# Redesigning a Nanobody Interface on a YlbF-Family Protein

The target is a YlbF-family cell fate regulator from Clostridiaceae; relatives of this protein influence sporulation, competence and biofilm formation. Structures and outcomes alike are computed, not measured: each effect comes from comparing how a structure prediction model rated the interfaces before and after a change.

Target sequence: MKYIDIANELGREMSNSKEYIRLCEAEKNFKRDKEASELISKFKEKQKKLNLASQSNENINIIGNRAELSKLFTEIEENDIISELNTALKEFLIIKEKIYNEIEAYIKIKDEILSFNNNCGCSKGCGGCKK

The binder is a nanobody, and its starting sequence serves as the first reference. Numbering runs sequentially along each chain.

Starting binder: QVQLQESGGGLVQAGGSLRLSCTASGRTSNLLSYGWFRQAPGKEREFVATVNLTFGFTDYADSVKGRFTISRDNAKNTVYLQMNSLKPEDTAVYYCAAALGFIVPREDDYNYWGQGTQVTVSS

In silico complex, binder last:
Amino acid sequence: MKYIDIANELGREMSNSKEYIRLCEAEKNFKRDKEASELISKFKEKQKKLNLASQSNENINIIGNRAELSKLFTEIEENDIISELNTALKEFLIIKEKIYNEIEAYIKIKDEILSFNNNCGCSKGCGGCKK
Amino acid sequence: QVQLQESGGGLVQAGGSLRLSCTASGRTSNLLSYGWFRQAPGKEREFVATVNLTFGFTDYADSVKGRFTISRDNAKNTVYLQMNSLKPEDTAVYYCAAALGFIVPREDDYNYWGQGTQVTVSS
């Protein structure tokens, strides 16, 4: 079908875009950088422990641990490798969203028709659900 | 389009608790962060909390740290704000927002917004 071939060509053009190439390079740089990867891992471990502790109403531990998490989050925000990955991802996703919006503008399904399927929730198991 | 729908607002006495919900529909696979904002009458909208889906980062405004908790149920495309030890100063319309980045500390980085839900805390 012609529109499947057009969609394939669109995908190839997007993958060759400056924004996608920047994203791929940012991801590669992140995976190679021990400091960035360890900072992310450290934050995730501390946050997981804090979430478990807050379920047991340990207010004193919560205050001290939230201050440590806030400090780690600032370090993540200031890390150039992580910041570049975030920026590259945002810029590519903005473009991807613009493209999908252009396509949807021609094929939008009325909300009232979509509500016929609300009991299924838009999961793969319902069939006929859109993204 | 992405749509965000808040629920769970209402009237509560000071010291009480509420849990807000935000359900995302549409093309949600590109949403990487969710946030809660609030706006009291006559004031600017202010940041409350954020959660990142890629790495699990969370952050909170100083005014709510230790009292509010943001969390997510991936299976339901729903983000929650658990609000404990509520004060009259927490009275506001609470907005859910979503963003395409995983570090989204401020309002101008959020791409999608809900219509808001009223929270009123009586003394």
């Amino acid at each position: 079908m012609k529109y499947i071939d057009i969609a394939n060509e669109l995908g190839r053009e997007m993958s060759n875009s400056k924004e996608y190439i920047r994203l791929c390079e940012a991801e590669k740089n992140f995976k190679r950088d021990k400091e960035a990867s360890e900072l992310i891992s450290k934050f995730k471990e501390k946050q997981k422990k804090l979430n478990l502790a807050s379920q047991s109403n340990e207010n004193i531990n919560i205050i001290g641990n939230r201050a440590e998490l806030s400090k780690l989050f600032t370090e993540i925000e200031e890390n150039d490798i992580i910041s570049e990955l975030n920026t590259a991802l945002k810029e590519f996703l903005i473009i991807k969203e613009k493209i999908y919006n252009e396509i949807e503008a021609y094929i939008k399904i009325k909300d009232e028709i979509l509500s016929f399927n609300n009991n299924c929730g838009c999961s793969k198991g319902c069939g006929g659900c859109k993204k | 389009q992405v749509q965000l729908q808040e629920s769970g607002g209402g009237l509560v006495q000071a010291g009480g608790s509420l849990r807000l919900s935000c359900t995302a529909s549409g093309r949600t696979s590109n949403l990487l962060s969710y946030g809660w904002f609030r706006q009291a009458p006559g004031k600017e909208r202010e940041f409350v909390a954020t959660v990142n889906l890629t790495f699990g980062f969370t952050d909170y405004a100083d005014s709510v740290k230790g009292r509010f908790t943001i969390s997510r149920d991936n299976a339901k495309n729903t983000v929650y704000l658990q609000m404990n030890s509520l004060k009259p100063e927490d009275t506001a319309v609470y907005y859910c927002a979503a963003a395409l980045g995983f570090i989204v500390p401020r309002e101008d980085d959020y791409n999608y917004w809900g219509q808001g839900t009223q929270v009123t805390v009586s003394s």

In the model, the nanobody lay across helices of the target, using all three of its variable loops (CDRs). In CDR1, the binder's Arg27 formed salt bridges with the target's Glu97 and Glu104 and packed on Tyr100. In CDR2, Phe55 and Phe57 sat among target residues including Ile40, Phe43 and Phe73. In CDR3, Phe102 nestled against Ile82, Leu85, Asn86 and Leu89, Ile103 sat beside it, and Asp109 paired with Lys90. Each step below tested one or two swaps on the reference of the moment.

**Step 1.** The swaps were G26D/F57V. Gly26, in CDR1, had no steady contact with the target, while Phe57, in CDR2, packed on the target's Ile40, Phe43, Phe73 and Ile76. The variant was predicted to bind far more weakly, and the reference stayed. The model no longer placed the binder with confidence, so no new contacts can be read. Valine is smaller than phenylalanine and lacks its ring, which may have left the greasy patch poorly filled, but the pair was not separated.

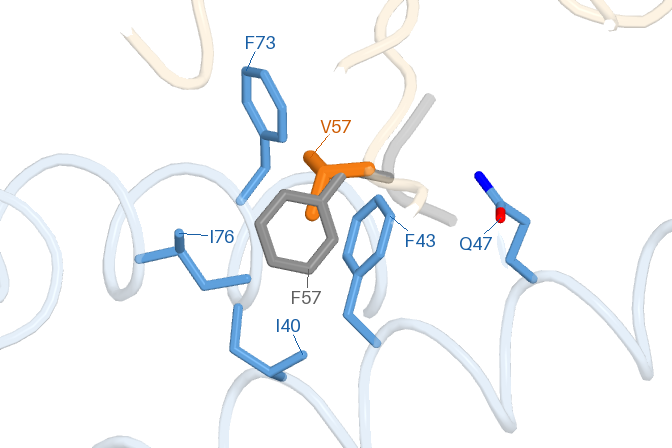
Close-up of F57V, with the old side chain in gray, the new one in orange and the target's Ile40, Phe43, Gln47, Phe73 and Ile76 in blue. Dashes in these pictures mark polar contacts in a single prediction; some don't hold up in repeat predictions, and the text doesn't count them.

**Step 2.** Next came R27K/F55V. Arg27 held the target's Glu97 and Glu104 through salt bridges, hydrogen-bonded to Asn101 and packed on Tyr100; Phe55, in CDR2, lay on Phe30 and Ile40. The double swap was expected to reduce affinity greatly, and it was dropped. Again the predicted placement was unreliable. Lysine keeps the positive charge but not arginine's broad, flat head, and valine gives up an aromatic ring; either loss could have contributed.

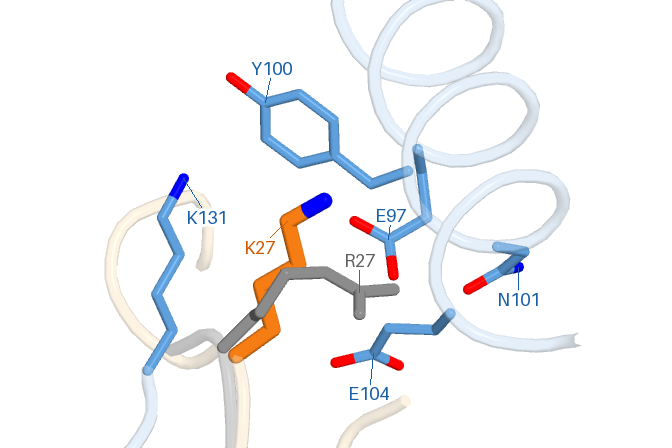
Close-up of R27K, laid onto the earlier design's pose, with the target's Glu97, Tyr100, Asn101, Glu104 and Lys131.

**Step 3.** A single swap, I103L, followed in CDR3. Ile103 packed on the target's Glu77 and Asn86, and its backbone hydrogen-bonded to Asn86. Computed binding went up, so I103L became part of the reference. Leu103 kept the backbone bond and also reached the target's Phe73 and Ile82. Since the two side chains are equal in size, the likely gain was one of shape, with leucine better suited to the greasy surface there. Phe55 also picked up contacts with Phe43 and Phe73, while Leu32 lost its packing on Leu89 and Leu93.

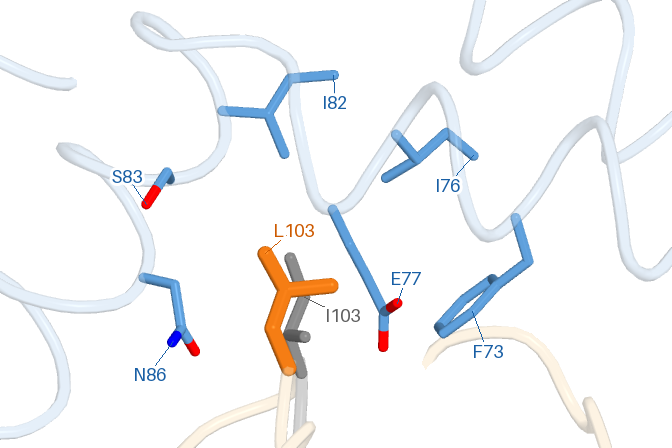
Close-up of I103L, with the target's Phe73, Ile76, Glu77, Ile82, Ser83 and Asn86.

**Step 4.** R27Q/F102W paired a CDR1 swap with one in CDR3. Arg27 still made its salt bridges to Glu97 and Glu104, and Phe102 packed on the target's Ile82, Leu85, Asn86 and Leu89 while its backbone bonded to Asn86. The change was predicted to impair binding severely; the reference was unchanged. Gln27 kept only its packing on Tyr100, and Trp102 lost touch with Ile82. Glutamine has no charge to offer the two glutamates, a probable part of the loss, though the tryptophan may share the blame.

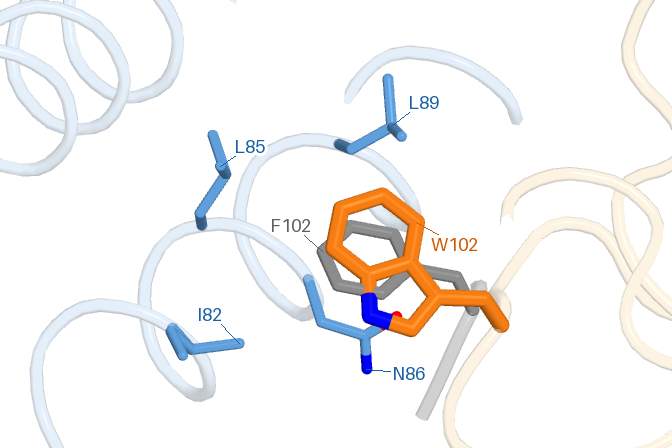
Close-up of F102W, with the target's Ile82, Leu85, Asn86 and Leu89.

**Step 5.** L103A cut back the leucine introduced in step 3, which packed on the target's Phe73, Glu77, Ile82 and Asn86. Computed binding went down steeply, and Leu103 was retained. Ala103 made no steady contact with the target, and the whole binder shifted in the model. With only one swap made, the loss can be assigned to this position: alanine was probably too small to fill the space.

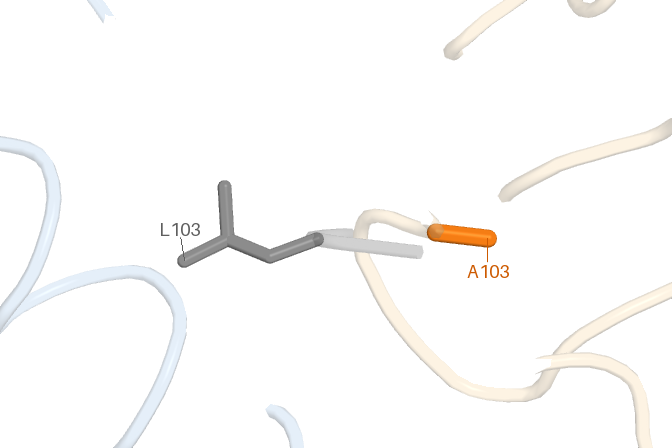
Close-up of L103A, with the old binder laid onto the new pose and no target residue close enough to be drawn.

**Step 6.** N30F/G56S touched CDR1 and CDR2. Asn30 packed on the target's Leu93, and Gly56 offered a backbone hydrogen bond to Gln47. Predicted affinity was essentially unchanged, and the swaps were not kept. Phe30 moved its packing to Lys96, Glu97 and Tyr100, while Ser56 preserved the backbone bond. The new aromatic ring probably met a largely polar, charged neighborhood that gave it little to gain.

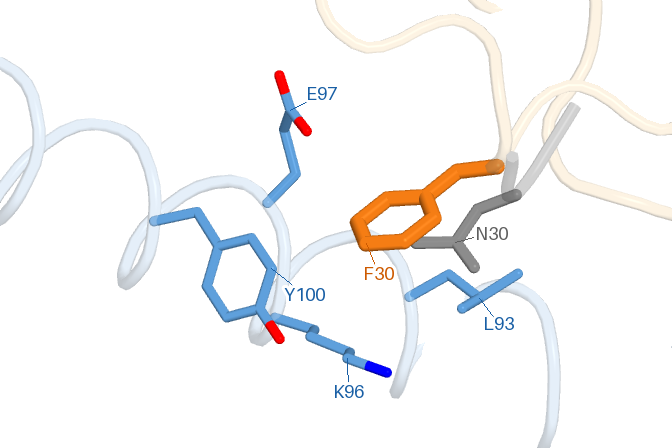
Close-up of N30F, with the target's Leu93, Lys96, Glu97 and Tyr100.

**Step 7.** F102S/D109Y altered two CDR3 positions. Phe102 packed on the target's Ile82, Leu85, Asn86 and Leu89, and Asp109 formed a salt bridge with Lys90. The variant was predicted to bind more weakly, and the reference stood. Ser102 made only slight contact with Asn86, Tyr109 only slight contact with Lys90, and the binder shifted. The pair exchanged a greasy ring for a small polar group and removed a negative charge facing a lysine, so both swaps are plausible contributors.

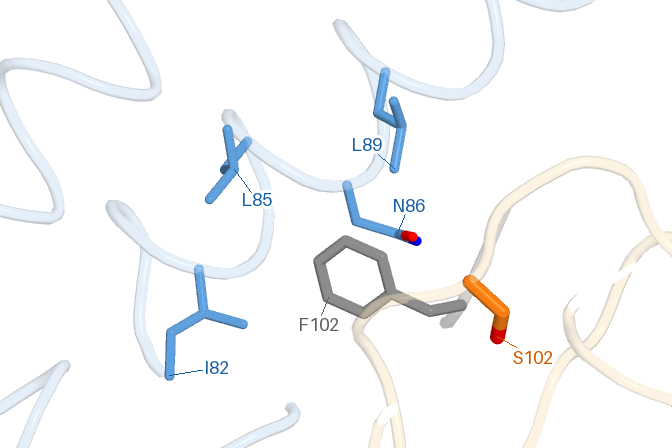
Close-up of F102S, with the target's Ile82, Leu85, Asn86 and Leu89.

**Step 8.** F55D/Y112E came next. Phe55 packed on the target's Ile40, Phe43, Lys44 and Phe73, with its backbone bonded to Gln47; Tyr112, in CDR3, made only light contact with Glu97. This was expected to reduce affinity drastically, and both swaps were discarded. No trustworthy placement emerged. A charged aspartate suits a greasy patch badly, and a glutamate near Glu97 would risk repulsion, but the test cannot divide the damage between them.

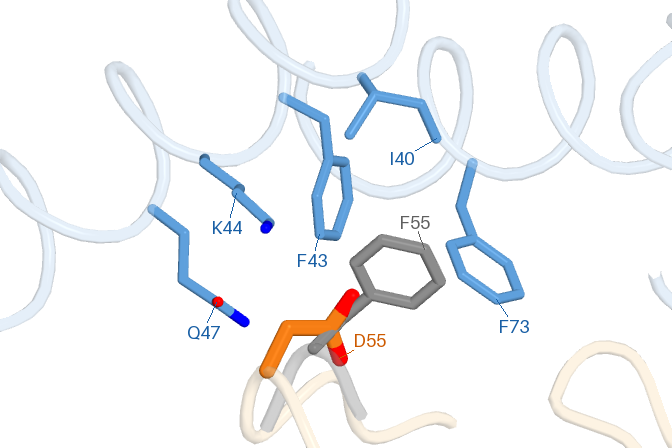
Close-up of F55D, laid onto the earlier design's pose, with the target's Ile40, Phe43, Lys44, Gln47 and Phe73.

**Step 9.** G101A/N111D stayed within CDR3. Gly101 grazed the target's Asn86, and Asn111 grazed Lys90 and Ile94. Computed binding held about level, so the reference was left alone. Ala101 packed on Lys90, and Asp111 formed a salt bridge with the same lysine. Because Asp109 already paired with Lys90, a second negative charge may have added little. Phe55 also lost its contacts with Phe43 and Phe73.

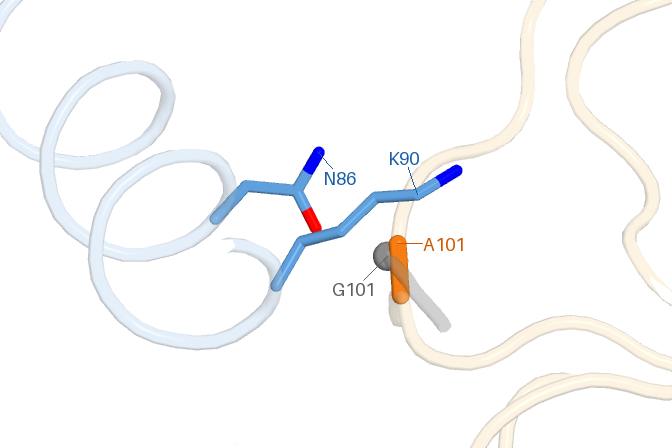
Close-up of G101A, with the target's Asn86 and Lys90.

**Step 10.** F57Y/G101A joined a CDR2 swap to the alanine seen in step 9. Phe57 now packed on the target's Phe43, Leu69, Ser70 and Phe73, and Gly101 only brushed Asn86. The pair was predicted to improve binding, and both swaps entered the reference. Tyr57 kept all of that packing and added a hydrogen bond to Ser70, while Ala101 packed on Lys90. Tyrosine keeps the ring and adds a polar hydroxyl, a reasonable source of benefit, though the alanine's share is unknown.

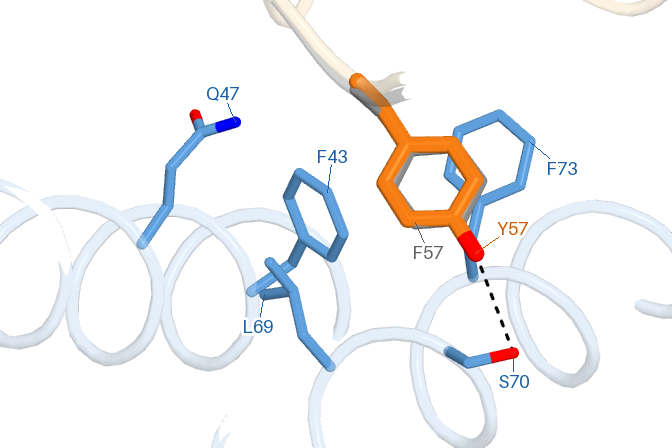
Close-up of F57Y, with the target's Phe43, Gln47, Leu69, Ser70 and Phe73.

**Step 11.** A101H/F102W changed neighbors in CDR3. Ala101 packed on the target's Lys90, and Phe102 on Ile82, Leu85, Asn86 and Leu89. The variant was predicted to bind much more weakly, and the reference did not move. His101 turned to Asn86, and Trp102 lost its packing on Ile82 and Asn86, though its backbone bond to Asn86 survived. Both new side chains are larger, so crowding is a likely cause, without saying which mattered more.

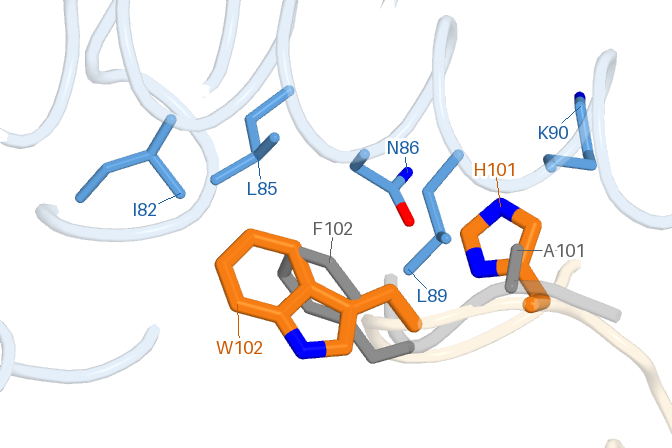
Close-up of F102W and A101H, with the target's Ile82, Leu85, Asn86, Leu89 and Lys90.

**Step 12.** N30D was tested alone. Asn30 packed on the target's Leu93 and hydrogen-bonded to Glu97. Little change in affinity was expected, and Asn30 stayed. Asp30 still packed on Leu93 and gained a salt bridge with Lys96, but the bond to Glu97 was gone, as was Tyr57's to Ser70. The new charge pairing was probably offset by those losses.

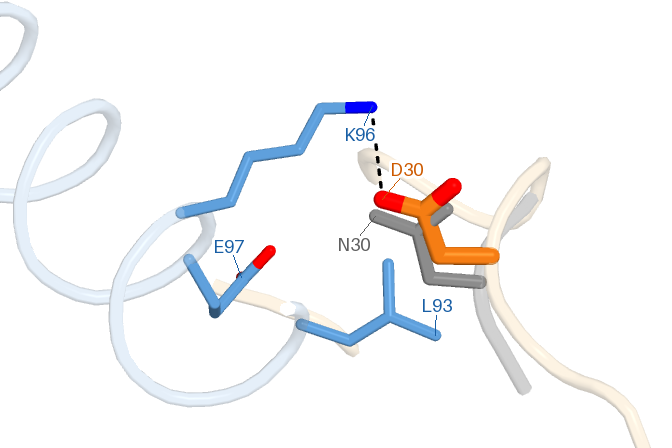
Close-up of N30D, with the target's Leu93, Lys96 and Glu97.

**Step 13.** S33V/G56D combined a CDR1 residue without steady target contact and the CDR2 glycine whose backbone bonded to the target's Gln47. Computed binding went up, and both swaps were carried forward. Val33 still touched nothing steadily, and Asp56 kept the same backbone bond. Phe55 and Leu103 each gained packing on Ile76, but the contacts do not show how the swaps produced this, or which one helped.

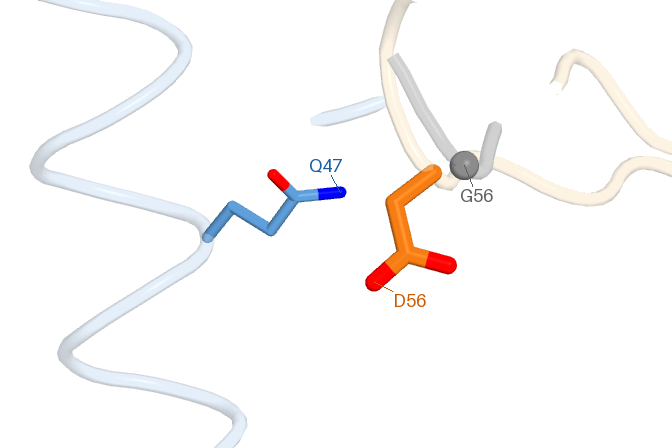
Close-up of G56D, with the target's Gln47.

**Step 14.** L32I/F102G followed. Leu32, in CDR1, lightly touched the target's Leu89, whereas Phe102 still filled its place among Ile82, Leu85, Asn86 and Leu89. The double swap was predicted to impair binding badly, and it was rejected. The binder's placement became uncertain. Glycine has no side chain with which to replace the ring, the likelier cause, though L32I was not tested alone.

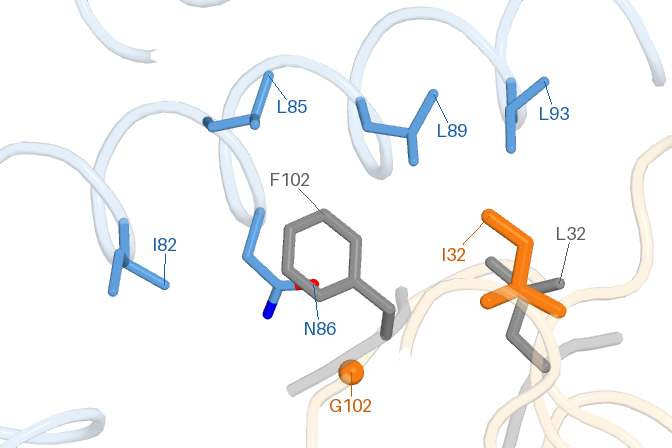
Close-up of F102G and L32I, with the target's Ile82, Leu85, Asn86, Leu89 and Leu93.

**Step 15.** Finally, A101F enlarged the small CDR3 residue that packed on the target's Lys90. Computed binding went down sharply, and Ala101 remained. Phe101 touched both Asn86 and Lys90, so the listed contacts alone do not explain the drop; a large ring may simply be too bulky here.

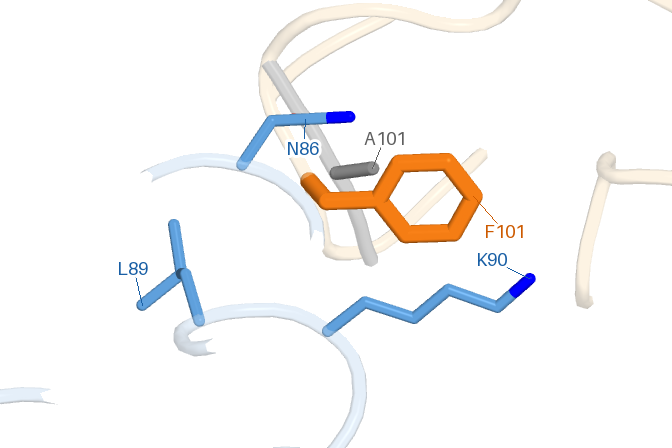
Close-up of A101F, with the target's Asn86, Leu89 and Lys90.

The best design was therefore the reference from step 13, carrying S33V/G56D/F57Y/G101A/I103L. It was predicted to bind far more tightly than the starting nanobody, in a confidently modelled pose.

Final binder: QVQLQESGGGLVQAGGSLRLSCTASGRTSNLLVYGWFRQAPGKEREFVATVNLTFDYTDYADSVKGRFTISRDNAKNTVYLQMNSLKPEDTAVYYCAAALAFLVPREDDYNYWGQGTQVTVSS

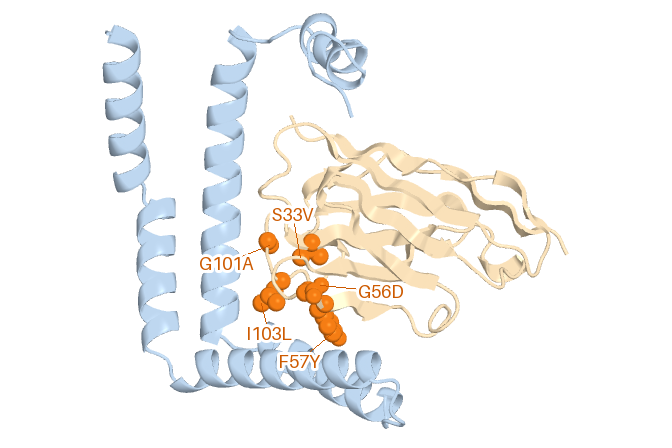
The whole final complex, with the target in pale blue, the binder in pale orange and the side chains that differ from the start as orange spheres.

**What this target wants from a binder**

The predictions favor a greasy core flanked by charge. Position 103 gives the clearest lesson: leucine was favored over isoleucine, and alanine cost a great deal. At 102, phenylalanine outlasted tryptophan, serine and glycine, though always in paired tests. Position 55 appears to want phenylalanine, since variants with valine or aspartate fared badly, and 57 wants an aromatic ring, with tyrosine the favored choice; these too were tested only in pairs.

Around that core, Arg27 faces the target's Glu97 and Glu104, and neither lysine nor glutamine appeared in a successful variant. Asp109 opposite Lys90 is worth keeping, although its one replacement came alongside F102S. Position 101 should stay small: alanine was accepted, while phenylalanine alone was heavily penalized. Position 30 is forgiving, and aspartate at 56 is compatible with improvement, its own effect unproven. The predictions advise against shrinking or charging the greasy contacts, adding bulk at 101, or giving up the arginine. Whether any of these designs really binds remains to be tested.